Nanobody changes at the surface of a Eubacteriales DUF1273 domain-containing protein

The target, a DUF1273 domain-containing protein from Eubacteriales: METKTCCVTGHRDISKEHLDYVEQELRREVRAAIEDGFTRFISGFSEGTDLMFAAIVSEEKARHPGLFLEGAIPYPGRLKTKDQRFHELLDCCDGVNVVCRTYSKSCFLQRNRYMVAESQRVIAVYDGRERGGTLFTMRDAHAAGREVRVIRI

The starting nanobody (VHH): QVQLVESGGGLAQAGGSLRLSCAASGRTFKITSTAWFRQPPGKEREFVAAGFYLLGTTYYADSVKGRFTISRDNAKNTVYLQMNSLKPEDTAVYYCAAYIKEPGVGGVNRLYWGQGTQVTVSS

A model of the two together, with the target as the first chain:
């Protein structure tokens, strides 16, 4: 049995009125993945959806020993952020992969493609916008034959 | 090398109380979460309680909600499980578990288990 891996994609700018709903649905989807035998969870560690997912998985790790939280970081400069929540959640990771050695415009795309390539399931928090990294990651996941579960907002 | 040591187990009467302690020793950077598990006689190990301190959340198994409380003393690097209103069904070996992060970016966040402490509740 190969390791079953789940990752997340979603917007950075989740509006205040949707935050509770998104958290509830992300928690439901993470728990469903655990029930379905997923043990590795990858967050891209962008603001919004990615950090919310990392927090939920970190809590579930305390209840379910053996889960693995991975941070997929696009380039080293992201690690210099002054965002305390980023660093606190990064400390909860069991592994960190810095995808690009140096910054380039494509580092975020390369990070997202790594996450899709590693995963059998993608949870998407998506508001229907016709542009942006979330839509592109969902399309990449579909093209790669991955299961995409959408939390529509 | 990190060690978790449980203490505070023993005999209790039904309706009584016990407080378990779990002390972490050795070189530790950051405890990110802690949990208590138990293994009743002849049964599989089961979840009891967990604390995720970065987010300030706690969780309890349904069978212990309202009776057990998990807490932490950061200064002593110690986690507690306060067990009130004990029932004979609470008889088990109790284990603490903790995720502990090694220092530095890319440091390993490892799961450690204690050796267990026996709790026996007589009717």
């Amino acid at each position: 049995m190969e390791t079953k891996t789940c990752c997340v994609t979603g917007h950075r700018d989740i509006s205040k009125e949707h935050l509770d709903y998104v958290e509830q649905e992300l928690r439901r989807e993470v728990r469903a993945a655990i029930e379905d035998g997923f043990t590795r969870f990858i967050s891209g560690f962008s603001e919004g959806t990615d950090l919310m997912f990392a927090a939920i998985v970190s809590e579930e790790k305390a209840r379910h020993p053996g889960l693995f939280l991975e941070g997929a970081i696009p380039y080293p400069g992201r690690l210099k952020t002054k965002d305390q929540r980023f660093h606190e959640l990064l400390d909860c990771c069991d592994g960190v992969n810095v995808v690009c050695r140096t910054y380039s415009k494509s580092c975020f795309l390369q990070r997202n493609r790594y996450m899709v390539a590693e995963s059998q399931r993608v949870i998407a928090v998506y508001d229907g916008r016709e542009r942006g990294g979330t839509l592109f990651t969902m399309r990449d996941a579909h093209a790669a034959g991955r299961e995409v579960r959408v939390i529509r907002i | 090398q990190v060690q978790l040591v449980e203490s505070g187990g023993g005999l209790a009467q039904a309706g009584g109380s016990l407080r378990l302690s779990c002390a972490a020793s050795g070189r530790t950077f950051k405890i990110t979460s802690t949990a208590w598990f138990r293994q009743p006689p002849g049964k599989e190990r089961e979840f009891v309680a967990a604390g995720f301190y970065l987010l300030g959340t706690t969780y309890y198994a349904d069978s212990v909600k309202g009776r057990f409380t998990i807490s932490r003393d950061n200064a002593k690097n110690t986690v507690y499980l306060q067990m009130n209103s004990l029932k004979p069904e609470d008889t088990a070996v109790y284990y603490c578990a903790a995720y502990i992060k090694e220092p530095g970016v890319g440091g390993v966040n490892r799961l450690y288990w204690g050796q267990g402490t026996q709790v026996t509740v007589s009717s």

The site was mostly helical. One stretch of the target supplied Ala55, Ser58, Glu59, Lys61, Ala62 and Arg63, followed by Pro65 in a loop. Another supplied Arg85, Glu88, Leu89, Asp91 and Cys92, followed by the loop residues Cys93 and Asp94. The starting binder met this surface with all three CDRs and several aromatic framework residues. Numbering is sequential along each chain, not by an antibody scheme.

All structures and binding effects described here were computed, not measured. Each candidate carried changes to the binder and was compared with the template, the best design up to that point.

1. Ala35Trp/Tyr99Asp was predicted to destabilize the complex severely. In the template, CDR1 Ala35 had grazed target Ala62, and CDR3 Tyr99 had packed against target Lys61. The candidate had no reliable pose, so any cause is an inference: tryptophan may have been too bulky, or aspartate a poor substitute for the ring. The starting design remained the template.

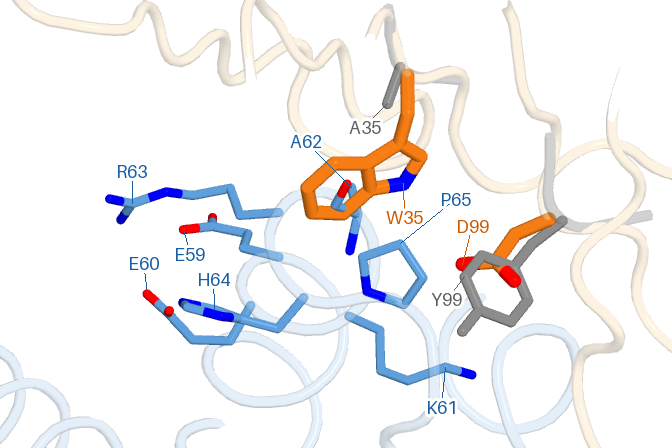
Ala35Trp/Tyr99Asp overlaid on the template's pose near target Lys61 and Ala62, with old side chains gray, new ones orange and target residues blue. Throughout, dashed lines are the polar contacts of just the one model drawn; only those that persist from model to model count as bonds in the text.

2. Thr32Asp/Asn109Asp was predicted to impair binding and was not kept. CDR1 Thr32 had rested on target Cys92, while CDR3 Asn109 had hydrogen-bonded to that residue's backbone. No dependable pose emerged, but adding carboxylates near target Asp91 and Asp94 plausibly caused repulsion.

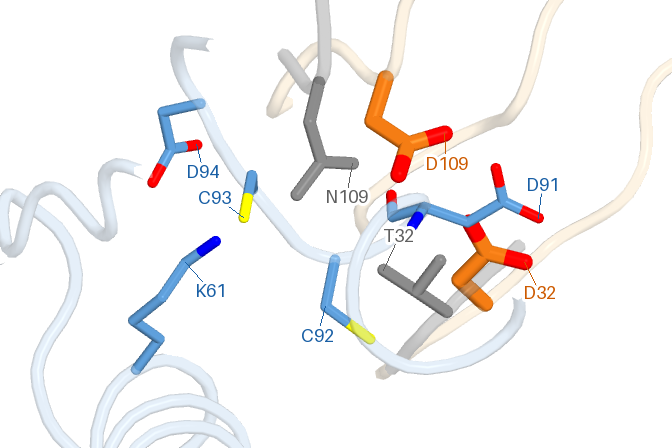
Thr32Asp/Asn109Asp overlaid on the template's pose beside target Asp91, Cys92 and Asp94.

3. Leu54Ile/Thr57Ser/Tyr59His, all in CDR2, was predicted to improve binding and became the template. Ile54 packed on target Glu88 as leucine had. Ser57 kept threonine's hydrogen bond to target Glu59 but not its packing. Binder His59 still lay against Glu59 and added a hydrogen bond to it, where tyrosine had packed on Glu59 and Arg63. A compact donor may suit this carboxylate, although the changes were not tested singly.

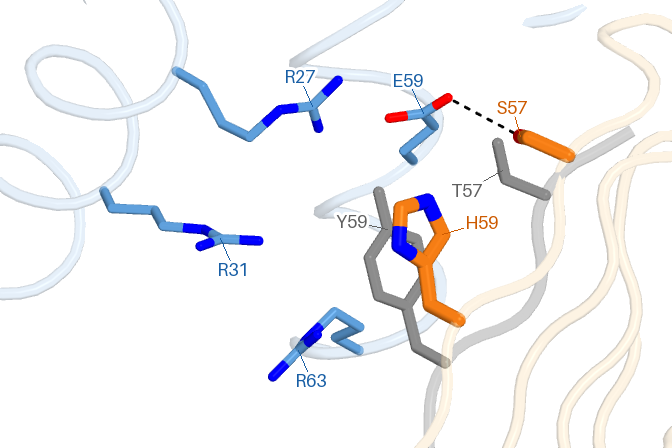
Thr57Ser and Tyr59His with target Glu59 and Arg63.

4. Ala50Ile/Phe52Lys, also in CDR2, gave a predicted loss and was dropped. The binder adopted a different pose, in which Ile50 brushed target Pro65 where alanine had brushed Ala62. Phe52 had covered target Ser58, Glu59 and Ala62, whereas Lys52 formed a salt bridge with target Asp94 and came close to the like charge of target Lys61. The ion pair apparently did not make up for the aromatic packing.

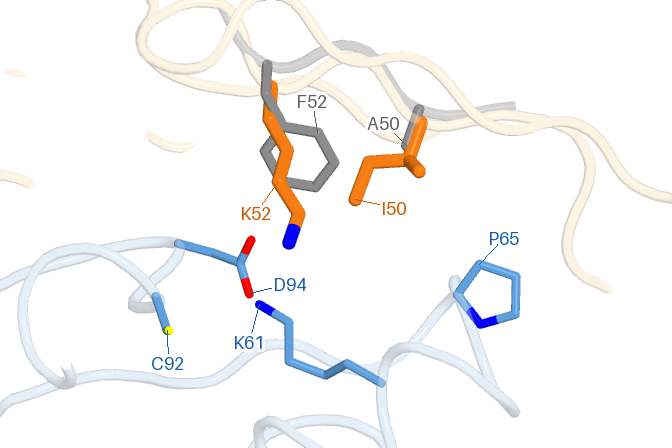
Ala50Ile/Phe52Lys near target Lys61, Pro65 and Asp94, with the template overlaid on the new pose.

5. Thr32Leu/Val108Gly/Asn109Pro was predicted to stabilize the complex, and all three changes were carried forward. Leu32 packed on target Cys92, where threonine in the template had only skimmed Asp91 and Cys92. Pro109 also packed on Cys92, replacing asparagine's hydrogen bond to its backbone. In CDR3, Gly108 lightly touched target Cys93 and Asp94, whereas valine had made no lasting contact. Nonpolar cover for the cysteine is a likely explanation, and proline may also have stiffened the loop.

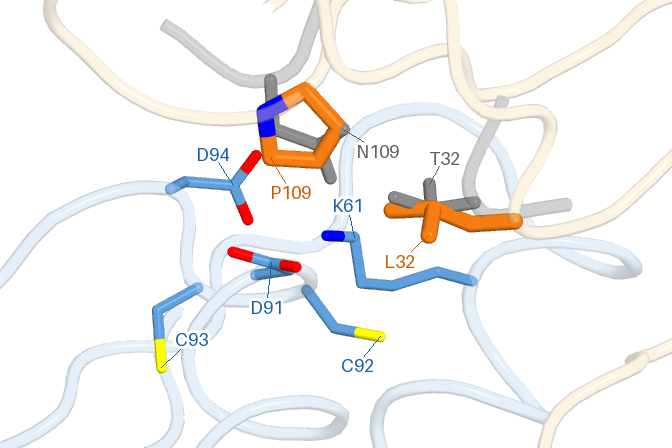
Thr32Leu and Asn109Pro around target Asp91, Cys92 and Cys93.

6. The CDR3 pair Tyr99Asn/Leu111Tyr was predicted to boost binding and gave the next template. Tyr99 had packed on target Lys61 and hydrogen-bonded to the backbone of target Gly66; Asn99 bonded to the Lys61 backbone instead. Tyr111 preserved leucine's packing on target Pro65 and added a hydrogen bond to the backbone of target Ala62. Both new side chains thus found main-chain partners near the helix end, which may explain the gain. Elsewhere, binder Ser33 settled on Ala62, binder Phe37 moved from Pro65 to target Arg63, and binder His59 lost a contact with Arg63 seen in the template's model.

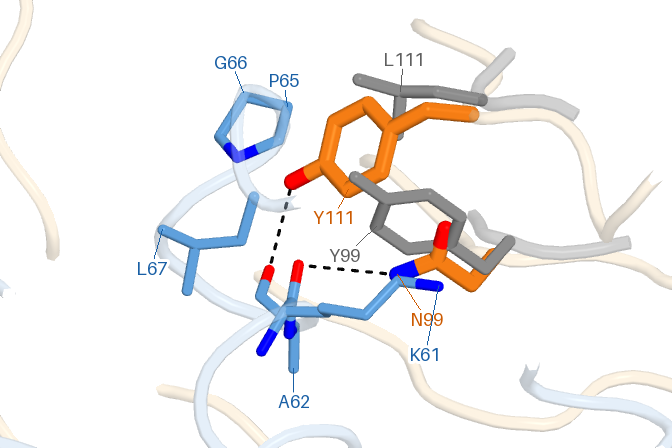
Tyr99Asn/Leu111Tyr with target Lys61, Ala62, Pro65 and Gly66.

7. Ser33Gly/Ile54Val/Pro109Met was predicted to be highly damaging, and the template stood. The original residues had packed on target Ala62 (Ser33), Glu88 and Leu89 (Ile54), and Cys92 (Pro109). The candidate could not be placed with confidence. Shortening two side chains while removing proline's rigidity may have loosened all three CDRs.

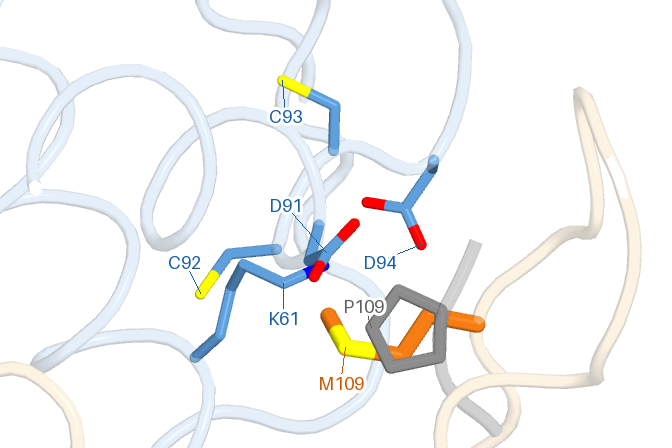
Pro109Met beside target Asp91, Cys92 and Cys93.

8. Ser57Thr/His59Tyr/Tyr111Leu, which restored three starting residues, produced a large predicted loss and was discarded. Thr57 and Tyr59 both hydrogen-bonded to target Glu59, as their predecessors had, and also to target Arg27, with Tyr59 reaching target Arg31 too. Leu111, however, lost tyrosine's hold on target Ala62 and Pro65. Binder Phe52 gained contact with Ala62 and the Ile54 backbone bonded to target Arg85, but binder Ser33 left Ala62, and framework Phe37 and Phe47 left target Arg63. Extra bonds from CDR2 seemingly could not offset detachment around the helix end.

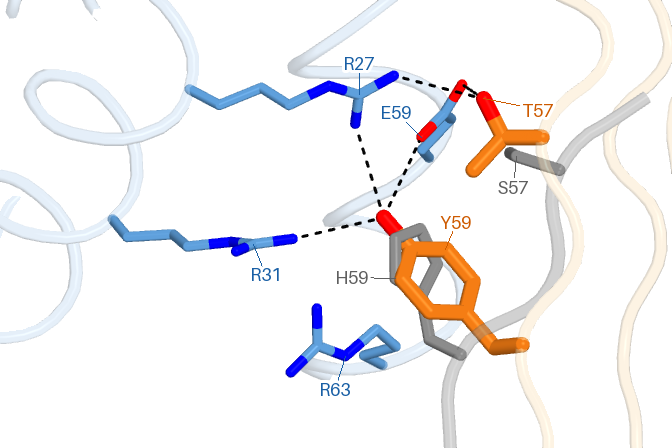
Ser57Thr and His59Tyr with target Arg27, Arg31 and Glu59.

9. Leu55Glu/Ser57Asp/Pro109Ile was predicted to diminish binding sharply and was set aside. In the template, CDR2 Leu55 had packed on target Ala55, Ser57 had bonded to target Glu59, and Pro109 had lain on target Cys92. No credible pose was found. Acids facing a nonpolar spot and another carboxylate were plausible liabilities, and the effect of Ile109 could not be separated from theirs.

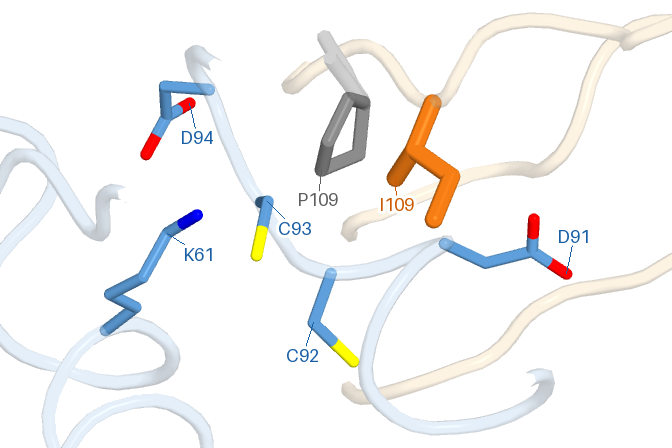
Pro109Ile overlaid on the template's pose near target Cys92 and Cys93.

10. Gly51Leu/Gly108Tyr was predicted to be tolerated, with no clear gain or loss, so the template was retained. CDR2 Gly51 had grazed target Ala62, and leucine made no stable contact. Tyr108 went beyond glycine's light touch, packing on target Asp94 and Gly95 and bonding to the backbone of target Val96. Binder Phe37, Ala50 and Pro109 picked up target Pro65, Ala62 and Cys93, respectively. In exchange, binder Ile54 lost Leu89, Leu55 lost Ala55, and Asn99 lost its bond to Lys61, so the effects may have cancelled.

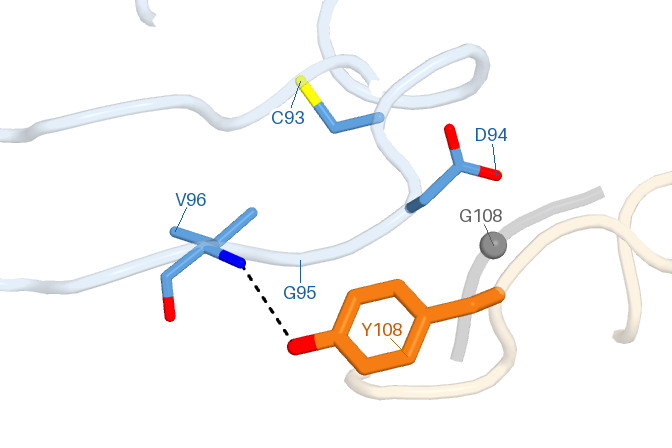
Gly108Tyr along target Asp94, Gly95 and Val96.

11. For Phe52Lys/Leu55Phe/His59Thr, the predicted loss was large, and none of the changes was kept. Phe52 had spanned target Ser58, Glu59 and Cys92, Leu55 had met target Ala55, and binder His59 had bonded to Glu59. The pose was uncertain. As in candidate 4, lysine removed a central aromatic surface, though a bulkier Phe55 or a shorter Thr59 could also have contributed.

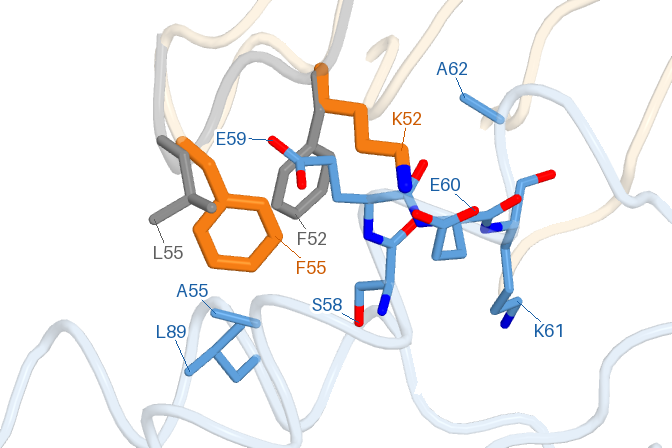
Phe52Lys and Leu55Phe overlaid on the template's pose by target Ala55, Ser58 and Glu59.

12. Ser33Tyr/Gly108Lys/Pro109Asn was predicted to impair binding greatly and was not adopted. Tyr33 extended serine's contact with target Ala62 to target Lys61, bonding to its backbone, while binder Asn99 lost its own bond there. Lys108 merely brushed target Asp94. Asn109 exchanged packing on target Cys92 for bonds to the Asp91 and Cys93 backbones, and binder Leu32 also left Cys92. Binder Ile54 lost target Leu89, although Phe37 gained target Pro65 and the Tyr60 backbone bonded to target Arg63. Uncovering the cysteine may have outweighed the new polar contacts.

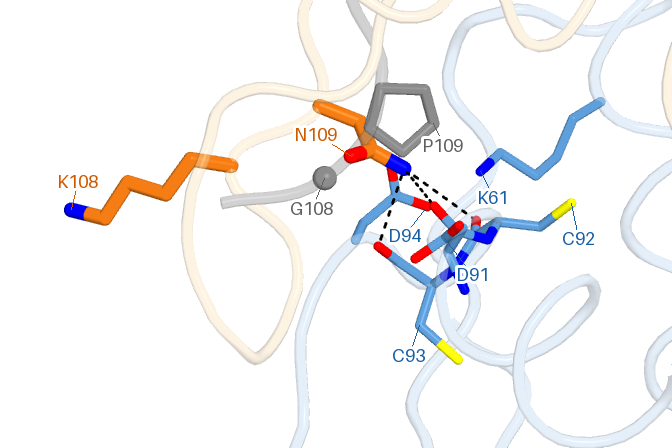
Gly108Lys and Pro109Asn beside target Asp91, Cys92, Cys93 and Asp94.

13. Asn99Trp/Pro109Asp/Tyr111Ala was predicted to be severely damaging, leaving the template in place. These CDR3 positions had held the target's Lys61 backbone, Cys92, and Ala62 and Pro65, respectively. Without a trustworthy pose, the likely causes were crowding by tryptophan, another acid near target Asp91, and removal of the tyrosine ring.

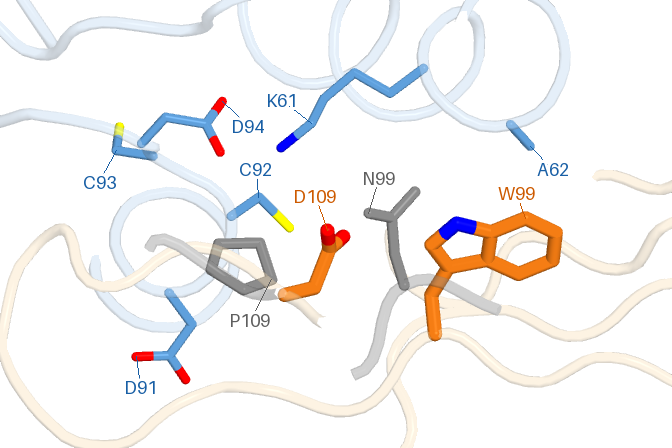
Asn99Trp and Pro109Asp near target Lys61, Asp91 and Cys92.

14. His59Tyr/Pro109Asn/Tyr111Gln was predicted to destabilize the complex strongly and was passed over. The changes removed the histidine bonded to target Glu59, the proline on target Cys92 and the ring on target Pro65. No convincing pose resulted. Glutamine can donate a hydrogen bond, but probably could not reproduce tyrosine's packing.

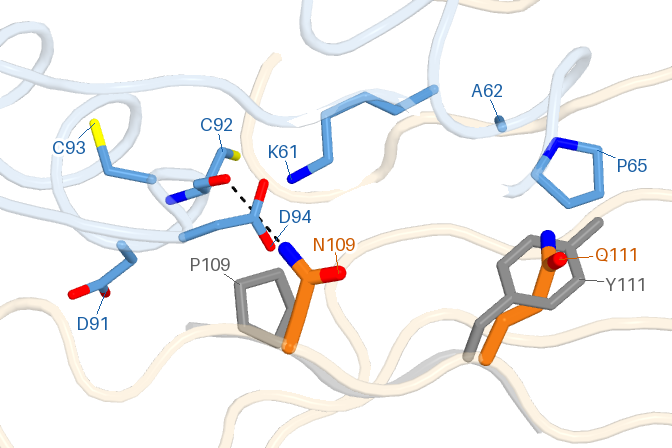
Pro109Asn and Tyr111Gln with target Ala62, Pro65 and Cys92.

15. Ile54Leu/His59Tyr was predicted to diminish binding, and the template was unchanged. Leu54 packed on target Glu88 and Leu89 just as isoleucine had. Tyr59 retained histidine's interactions with target Glu59, added a bond to target Arg27 and packed on target Arg63. These contacts did not explain the loss. Together with candidate 3, the result suggested that Ile54, His59 or both were preferred.

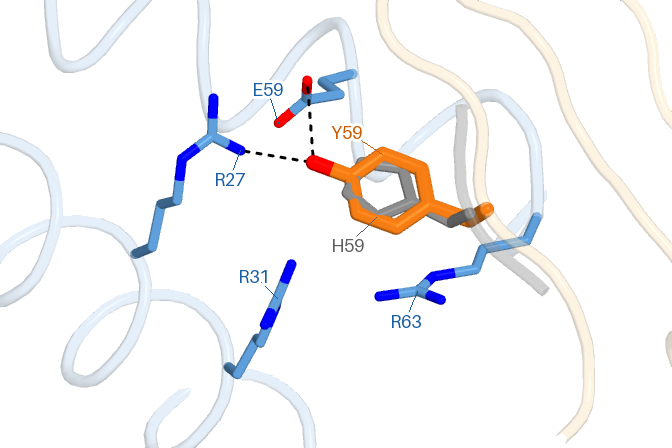
His59Tyr with target Arg27, Glu59 and Arg63.

16. Lys30Tyr/Ile54Phe brought a steep predicted loss and was not carried forward. CDR1 Lys30 had formed a salt bridge with target Asp91, and Ile54 had fitted against target Glu88 and Leu89. The candidate's placement was unresolved. Tyrosine could not supply the positive charge, and phenylalanine may have been too large.

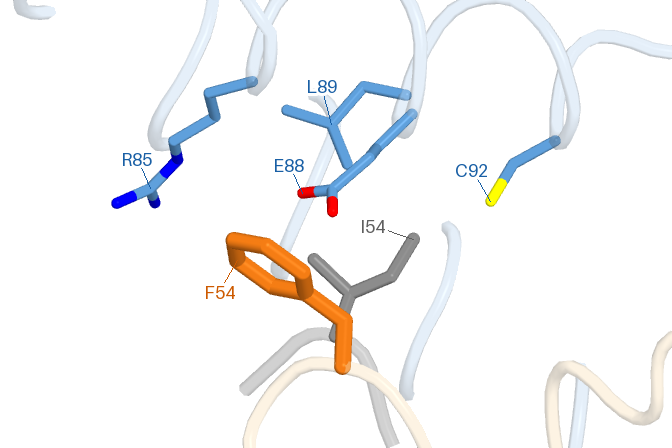
Ile54Phe overlaid on the template's pose by target Glu88 and Leu89.

17. Phe52Tyr/Ile54Leu/Pro109Ser was predicted to impair binding substantially and was discarded. Tyr52 stayed on target Ser58 and Glu59 but lost Cys92, while Leu54 kept isoleucine's contacts. Ser109 replaced packing on Cys92 with hydrogen bonds to the backbones of target Cys92 and Cys93. Binder Leu55 left target Ala55, and framework Phe37 and Trp113 gained target Pro65. As in candidate 12, polar bonds appeared to be a poor exchange for covering the cysteine.

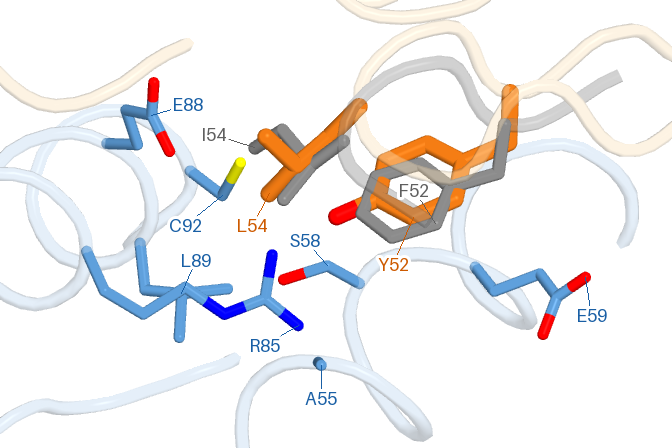
Phe52Tyr and Ile54Leu with target Ser58, Glu59, Glu88, Leu89 and Cys92.

18. Ser33Asn/Ile54Leu/Pro109Ser was predicted to be very damaging and did not replace the template. No reliable pose showed what became of the packing by Ser33 on target Ala62, Ile54 on target Glu88 and Leu89, or Pro109 on target Cys92. The changes shared with candidate 17 may have been responsible, though asparagine could also have crowded Ala62.

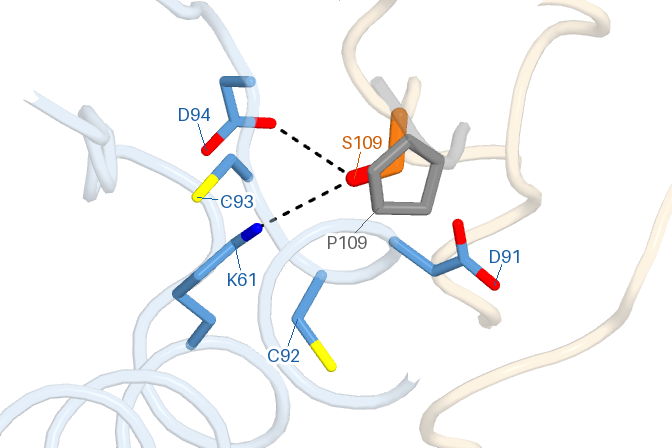
Pro109Ser beside target Asp91, Cys92 and Cys93.

The best design overall was candidate 6, which combined Thr32Leu/Leu54Ile/Thr57Ser/Tyr59His/Tyr99Asn/Val108Gly/Asn109Pro/Leu111Tyr. It showed a large predicted gain over the start, and its interface was modelled with confidence.

Its sequence: QVQLVESGGGLAQAGGSLRLSCAASGRTFKILSTAWFRQPPGKEREFVAAGFYILGSTHYADSVKGRFTISRDNAKNTVYLQMNSLKPEDTAVYYCAANIKEPGVGGGPRYYWGQGTQVTVSS

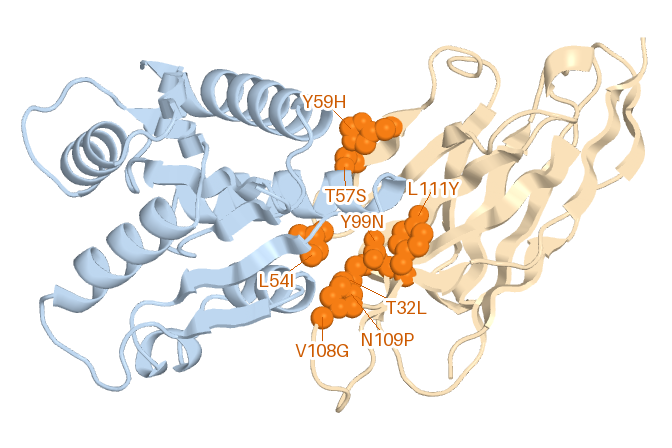
The whole final complex, with the target pale blue, the binder pale orange and side chains that differ from the start as orange spheres.

Because changes always came in groups, the preferences at individual positions were inferences. The predictions favored nonpolar cover for target Cys92 from binder Leu32, Phe52 and Pro109, with Lys30 and Lys101 beside target Asp91. In CDR2, they favored aliphatic side chains, Ile54 on target Glu88 and Leu89 and Leu55 on target Ala55, along with the compact donors Ser57 and His59 at target Glu59. Near the end of that helix, they favored a small Ser33 on target Ala62, Asn99 bonded to the Lys61 backbone, and Tyr111 bonded to the Ala62 backbone while packing on Pro65. Framework Phe37 and Phe47 completed this patch against target Arg63. Binder positions 51 and 108 appeared to have room for larger residues.

The predictions disfavored acids near target Glu59 or Asp91, lysine at binder position 52, and any tested combination that replaced Pro109 or Tyr111. Above all, they argued against giving up packing on target Cys92 or around the helix end in return for extra hydrogen bonds.